Designing a minibinder against a manganese transport regulator

Our target is the manganese transport regulator from Anaerobranca, or possibly one domain of it.

Target sequence: MEKNNFHTVRGYEVLLKNKNLLTSSMEDYLEMIYRIQKEKGLVRVKTLAEKLNVRDSSVTKMVQKLGSINLINYEKYGIVKLTEEGEQIGEYLLKRHIIVEEFLKVITNDEIKLMDVEMIEHNLDPKLLEHLNQLILFFENNPDVKERFSEFKRKNK

Starting binder, with 65 residues in four helices: GLEEKLLAYVDALERGDAARSRGLAEEAQRDGDYRAFYVMRKIYRRMREADDPAAYLRRVRRQLQ

Backbone model:
Amino acid sequence: MEKNNFHTVRGYEVLLKNKNLLTSSMEDYLEMIYRIQKEKGLVRVKTLAEKLNVRDSSVTKMVQKLGSINLINYEKYGIVKLTEEGEQIGEYLLKRHIIVEEFLKVITNDEIKLMDVEMIEHNLDPKLLEHLNQLILFFENNPDVKERFSEFKRKNK
Amino acid sequence: GLEEKLLAYVDALERGDAARSRGLAEEAQRDGDYRAFYVMRKIYRRMREADDPAAYLRRVRRQLQ
Repeated sequence: MEKNNFHTVRGYEVLLKNKNLLTSSMEDYLEMIYRIQKEKGLVRVKTLAEKLNVRDSSVTKMVQKLGSINLINYEKYGIVKLTEEGEQIGEYLLKRHIIVEEFLKVITNDEIKLMDVEMIEHNLDPKLLEHLNQLILFFENNPDVKERFSEFKRKNK
Repeated sequence: GLEEKLLAYVDALERGDAARSRGLAEEAQRDGDYRAFYVMRKIYRRMREADDPAAYLRRVRRQLQ
């Protein structure tokens, strides 16, 4: 039994429970809120607006949507806190994003396009995501194999 | 299309036109254009984190063209 997958499986289960209510934009908000909460402990509407390059009112609308499905608590003074379910989804989404980005960096030799991660990440189930992560770890532990892959790509251009 | 929206966003960032870049991001969010909004967020974050934001934006423009 793999300990490193425990939180990912639970987050995916909660995501599936809410999938008819969650748009891709709502998922992106949850991921970002989780990231900020981990870094700073406190998440404010103002901070989200700054990072997204939008007005506070635009953030408030999305936060209220997330609150209506019990993934966020919107508190006084613009403070945003994830619920337990919101944290589980957010953690899964952040892990998914990191794995997809690293996978694409490996296979493109760091030449990923801006849209590539977005086009892929919202369509992966946890098993496929696990396989991608294992491939990343293999290349990290075998840099000679990674270099041979890069050479193969150059010769087959 | 998406590339035109992203080019307009990069243009606004290059000019330092904060109101225009914010308006484009807000429009993408309001319209439910998930791809545009996602990529605009990524461009904005990376620009702010870059040692040379102008060079970063030139690289982005190249990818869009």

The target's site is largely helical. It includes Ser25, Asp28 and Tyr29, a loop running from Asn53 to Arg55, and a stretch around Leu114, Met115 and Glu118. Every structure and outcome here is computed, so each statement about binding is a prediction, never a measurement. Each round tests a binder mutation against the parent sequence, the best design so far.

We begin with Y34D, and if it were made, binding would probably improve. Tyr34, in the binder's third helix, rests against the target's Ser24. Aspartate keeps that contact and adds a hydrogen bond to Ser25. Nearby, the binder's Arg35 and Tyr38 gain polar links to the target's Glu118 and Glu121, so the benefit may be spread out. Y34D joins the parent sequence.

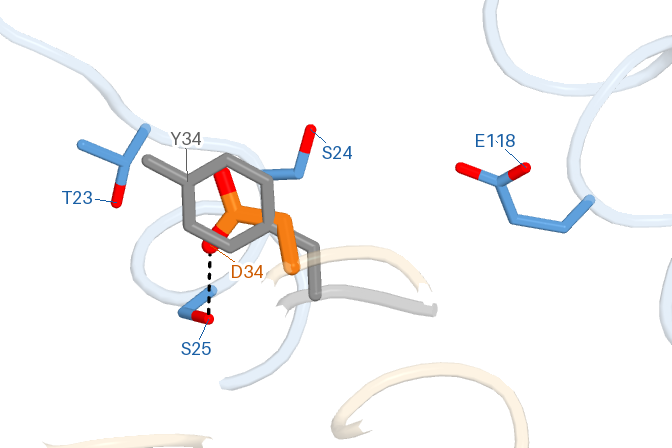
Y34D near the target's Ser24 and Ser25, with the old side chain gray, the new one orange and target residues blue. These views use one predicted model apiece and draw its polar contacts as dashes; the discussion ignores those that don't recur across predictions.

Per the model, K42R, on the same helix, probably does not alter affinity. Either side chain hydrogen-bonds to the target's His97. Arginine adds a salt bridge to Glu31 but leaves Leu114 and approaches the target's positively charged Arg35, effects that may cancel. Lysine stays.

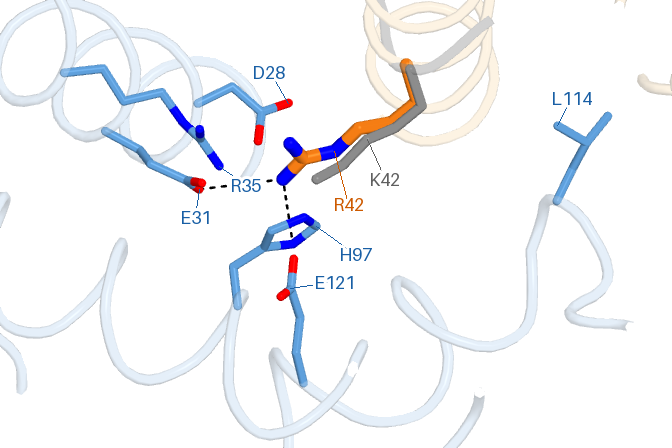
K42R with the target's Glu31, Arg35, His97 and Leu114.

E26M, in the second helix, is expected to lower affinity. The binder's Glu26 forms a salt bridge with the target's Arg55 and a hydrogen bond to its backbone. Methionine still lies against the loop but makes neither bond, suggesting that packing alone is insufficient here. We keep glutamate.

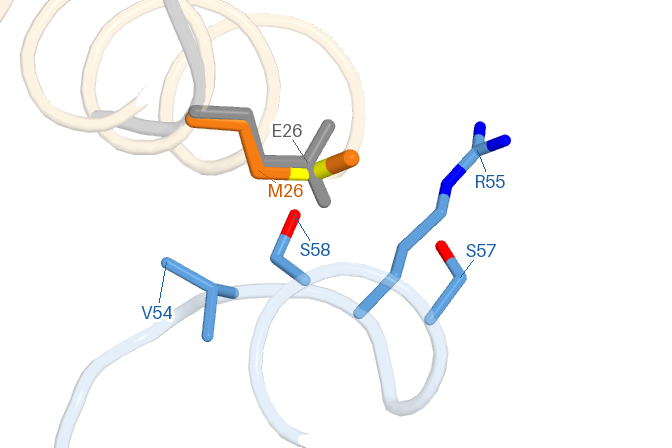
E26M beside the target's Val54, Arg55 and Ser58.

Relative to the parent sequence, F37L makes the predicted interaction much weaker. Phe37, in the binder's third helix, sits against the target's Ser25 and Tyr29, whereas leucine only grazes Ser25 and Asp28. The binder's Gln29 also loses its hydrogen bond to Tyr29, so the ring may support its neighbours. Phenylalanine remains.

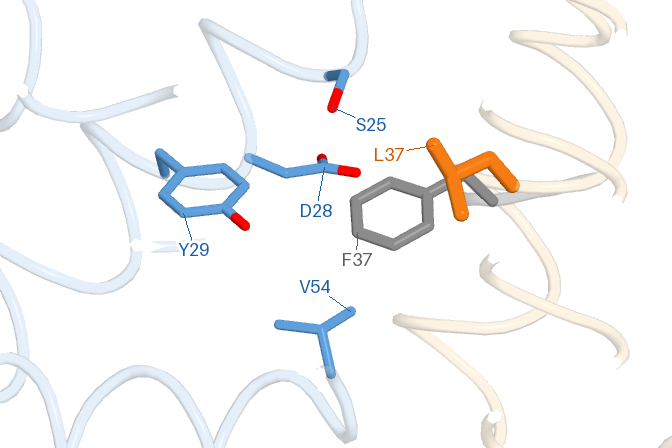
F37L with the target's Ser25, Asp28 and Tyr29.

With R35E, affinity will probably fall sharply. The binder's Arg35, also in the third helix, forms a salt bridge with the target's Glu118. Glutamate still touches that residue, but attraction becomes repulsion, the likely reason we are better off keeping arginine.

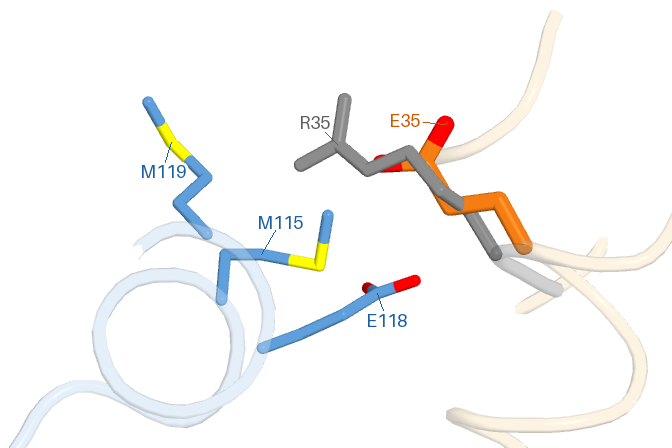
R35E facing the target's Met115, Glu118 and Met119.

In the binder's second helix, R22Y greatly decreases predicted affinity. Arg22 lies along the target's Asn53, Val54 and Arg55. With tyrosine, the model finds no reliable placement for the binder, so there are no new contacts to interpret. Perhaps a rigid ring fits poorly where a flexible chain lay. Arginine stays.

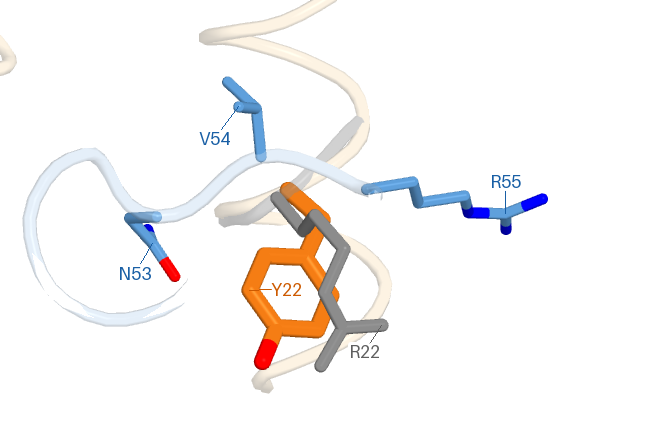
R22Y by the target's Asn53, Val54 and Arg55.

If L2E were made, binding would probably be compromised. Leu2, in the binder's first helix, leans on the target's Met115, while glutamate finds no lasting partner. A charged group is presumably a poor match for that greasy side chain, and we retain leucine.

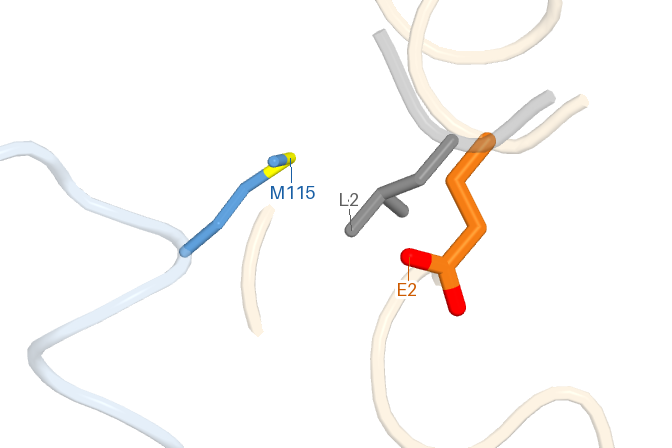
L2E near the target's Met115.

According to the model, Q63I, in the fourth helix, probably lowers affinity. The binder's Gln63 touches the target's Lys113, and the shorter, branched isoleucine makes no consistent contact. The binder's Lys42 also lets go of the target's His97, so the cost may not be purely local. The parent sequence is unchanged.

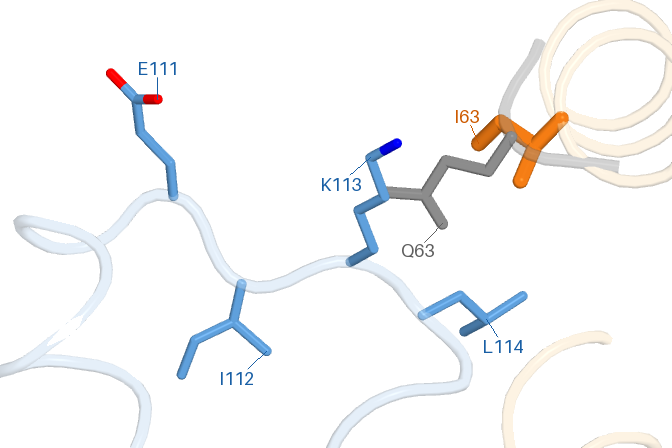
Q63I alongside the target's Ile112, Lys113 and Leu114.

E26N is expected to leave affinity about where it is. Asparagine gives up the salt bridge to the target's Arg55, but keeps the backbone hydrogen bond that methionine lost and adds one to Ser58. That looks like an even trade, and it is not carried forward.

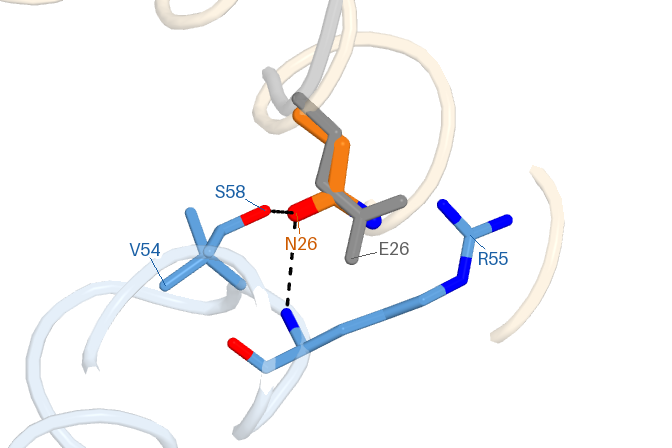
E26N with the target's Val54, Arg55 and Ser58.

Compared with the parent sequence, E26D makes the modelled interaction stronger. Aspartate keeps both of glutamate's bonds to the target's Arg55 and, like asparagine, hydrogen-bonds to Ser58. Short length and negative charge together seem to suit this spot, even though the binder's Arg35 loses hold of Glu118 in this model. The parent sequence now carries Y34D+E26D.

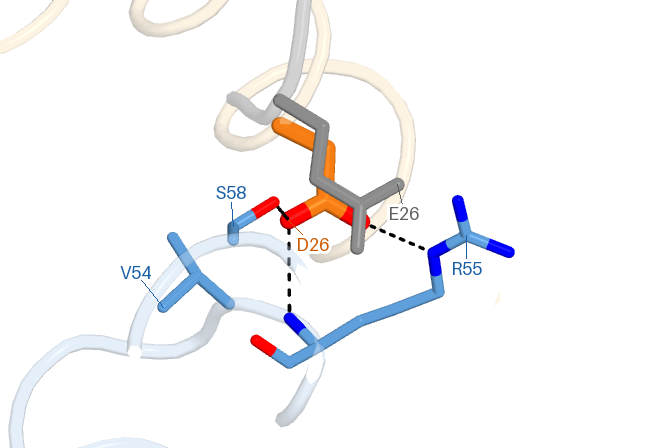
E26D against the target's Val54, Arg55 and Ser58.

In the event of Q29L, affinity will probably decrease. The binder's Gln29, in the second helix, hydrogen-bonds to the target's Tyr29 and the backbone of Ser58, and also touches Met62. Leucine keeps only the packing with Tyr29, which suggests the amide matters. Glutamine stays.

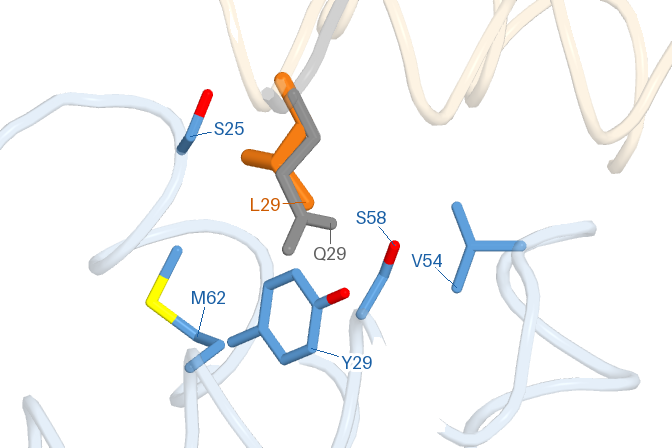
Q29L among the target's Tyr29, Ser58 and Met62.

At the same binder position, Q29N sharply decreases predicted affinity. Asparagine retains the amide and the hydrogen bond to the target's Tyr29, but loses the rest of glutamine's contacts. Being one carbon shorter, it apparently cannot span the gap, so we set it aside.

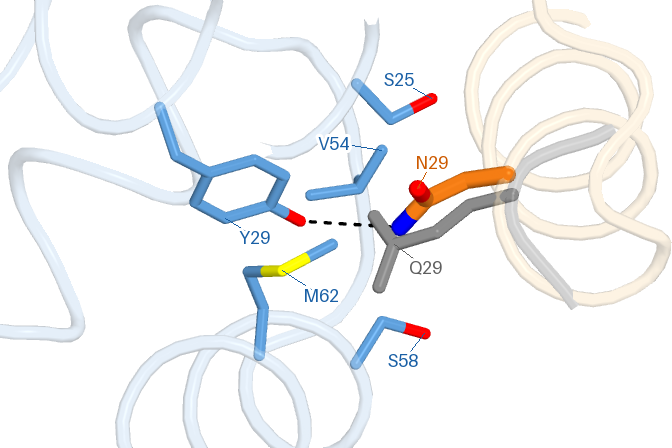
Q29N with the target's Tyr29, Ser58 and Met62.

Were Q29E made, binding would probably be severely compromised. Glutamate has glutamine's length, yet it merely brushes the target's Ser58. It is charged and cannot donate a hydrogen bond, so this position seems to need both reach and a neutral amide. Again glutamine stays.

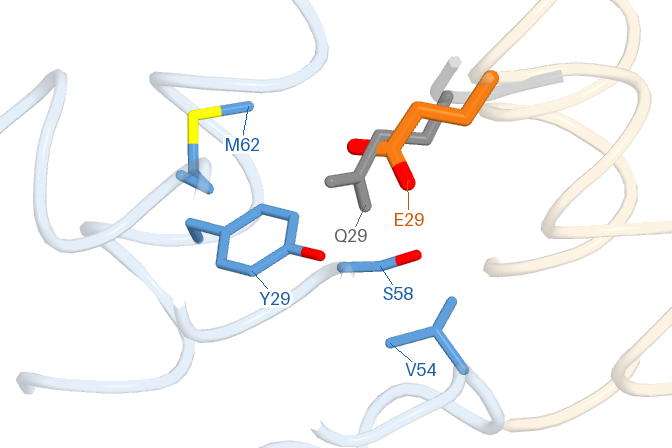
Q29E near the target's Tyr29, Val54, Ser58 and Met62.

Per the model, R41S, in the third helix, probably boosts affinity. The binder's Arg41 touches the target's Leu52 and forms a salt bridge with Asp28. Serine instead hydrogen-bonds to Asp28, and the binder's Lys42 gains salt bridges to Asp28 and Glu31. The smaller side chain may make room for its neighbour. The parent sequence becomes Y34D+E26D+R41S.

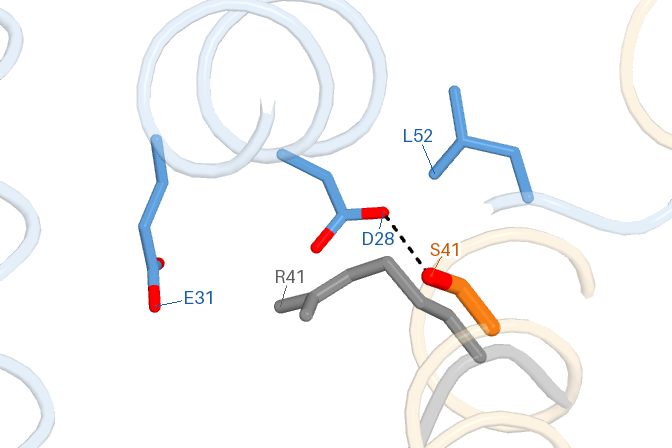
R41S with the target's Asp28, Glu31 and Leu52.

F37L, tried on this new parent sequence, is expected to lower affinity. The binder's Phe37 now spans the target's Ser25, Tyr29 and Val54, and leucine holds only Ser25. The penalty is milder than before, but both backgrounds point to a need for the broad ring, which we keep.

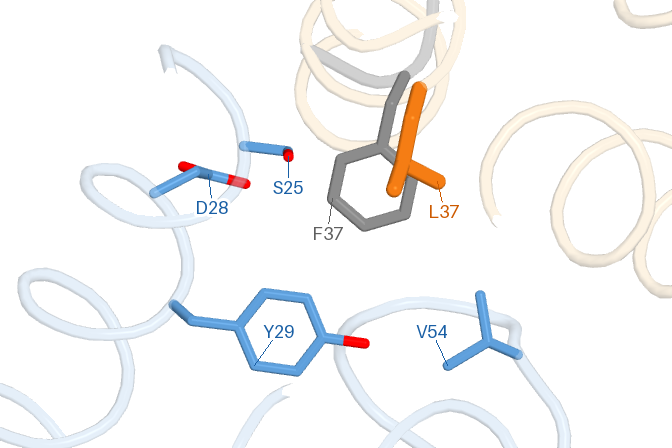
F37L beside the target's Ser25, Tyr29 and Val54.

Relative to the parent sequence, Y9A makes the predicted interaction far weaker. Tyr9 reaches from the binder's first helix to hydrogen-bond with the target's Asn53, which alanine cannot do. That loss may not explain so large a drop; the ring might also brace the binder's fold. Tyrosine remains.

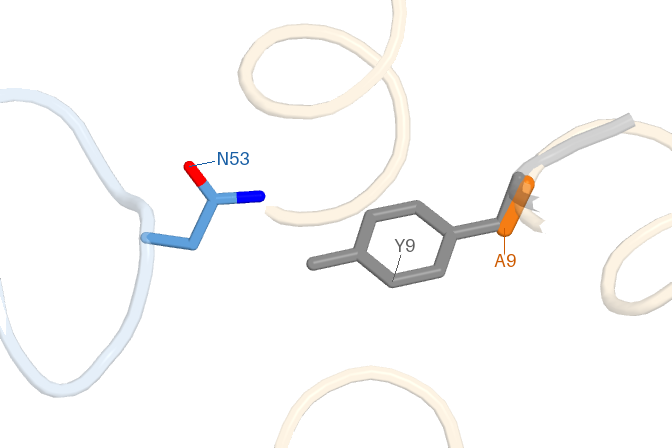
Y9A opposite the target's Asn53.

With K42L, affinity will probably stay put. The binder's Lys42 gives up its salt bridges to the target's Asp28 and Glu31 and its contact with His97, while leucine settles against Leu114. Hydrophobic packing may make up the difference, which cautions against crediting those salt bridges for the gain from R41S. Lysine stays.

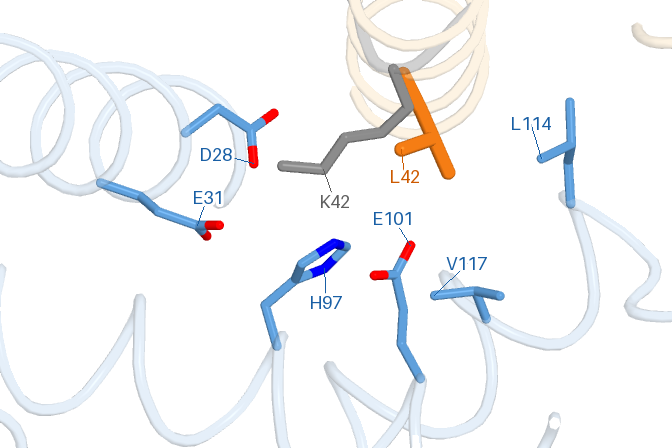
K42L with the target's Asp28, Glu31, His97 and Leu114.

The best design overall is therefore Y34D+E26D+R41S. It is predicted to bind far better than the starting binder, with a confidently modelled interface.

Final sequence: GLEEKLLAYVDALERGDAARSRGLADEAQRDGDDRAFYVMSKIYRRMREADDPAAYLRRVRRQLQ

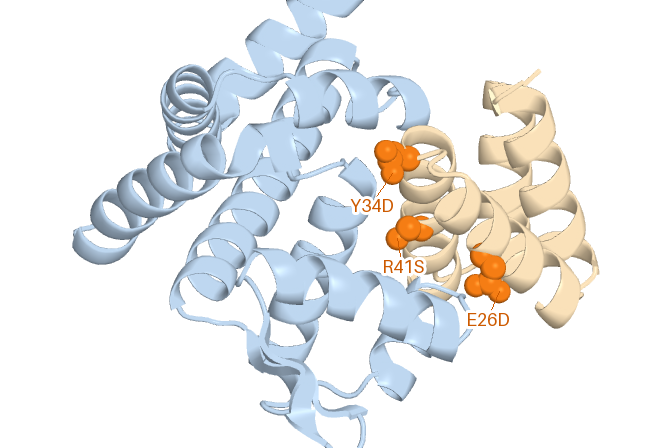
The whole final complex, with the target pale blue, the binder pale orange and the side chains that differ from the start as orange spheres.

So what does this target want? Around its Asn53 to Arg55 loop, the predictions favor a binder with tyrosine at 9, arginine at 22 and a short acidic residue at 26 that engages both Arg55 and Ser58. Against the target's Tyr29, they favor the long neutral amide of Gln29 and the aromatic ring of Phe37.

Along the binder's third helix, they favor aspartate at 34 for the target's Ser25, a positive charge at 35 for Glu118, and a small polar residue at 41 for Asp28. At the edge, the binder's Leu2 suits the target's Met115, and its Gln63 suits the Ile112 backbone and Lys113. Position 42 is forgiving, with arginine and leucine each predicted to do about as well as lysine.

The predictions argue against shrinking the aromatics at binder positions 9 and 37, putting tyrosine at 22, shortening 29, placing glutamate at 2, 29 or 35, and swapping the polar side chains at 26, 29 or 63 for hydrophobic ones.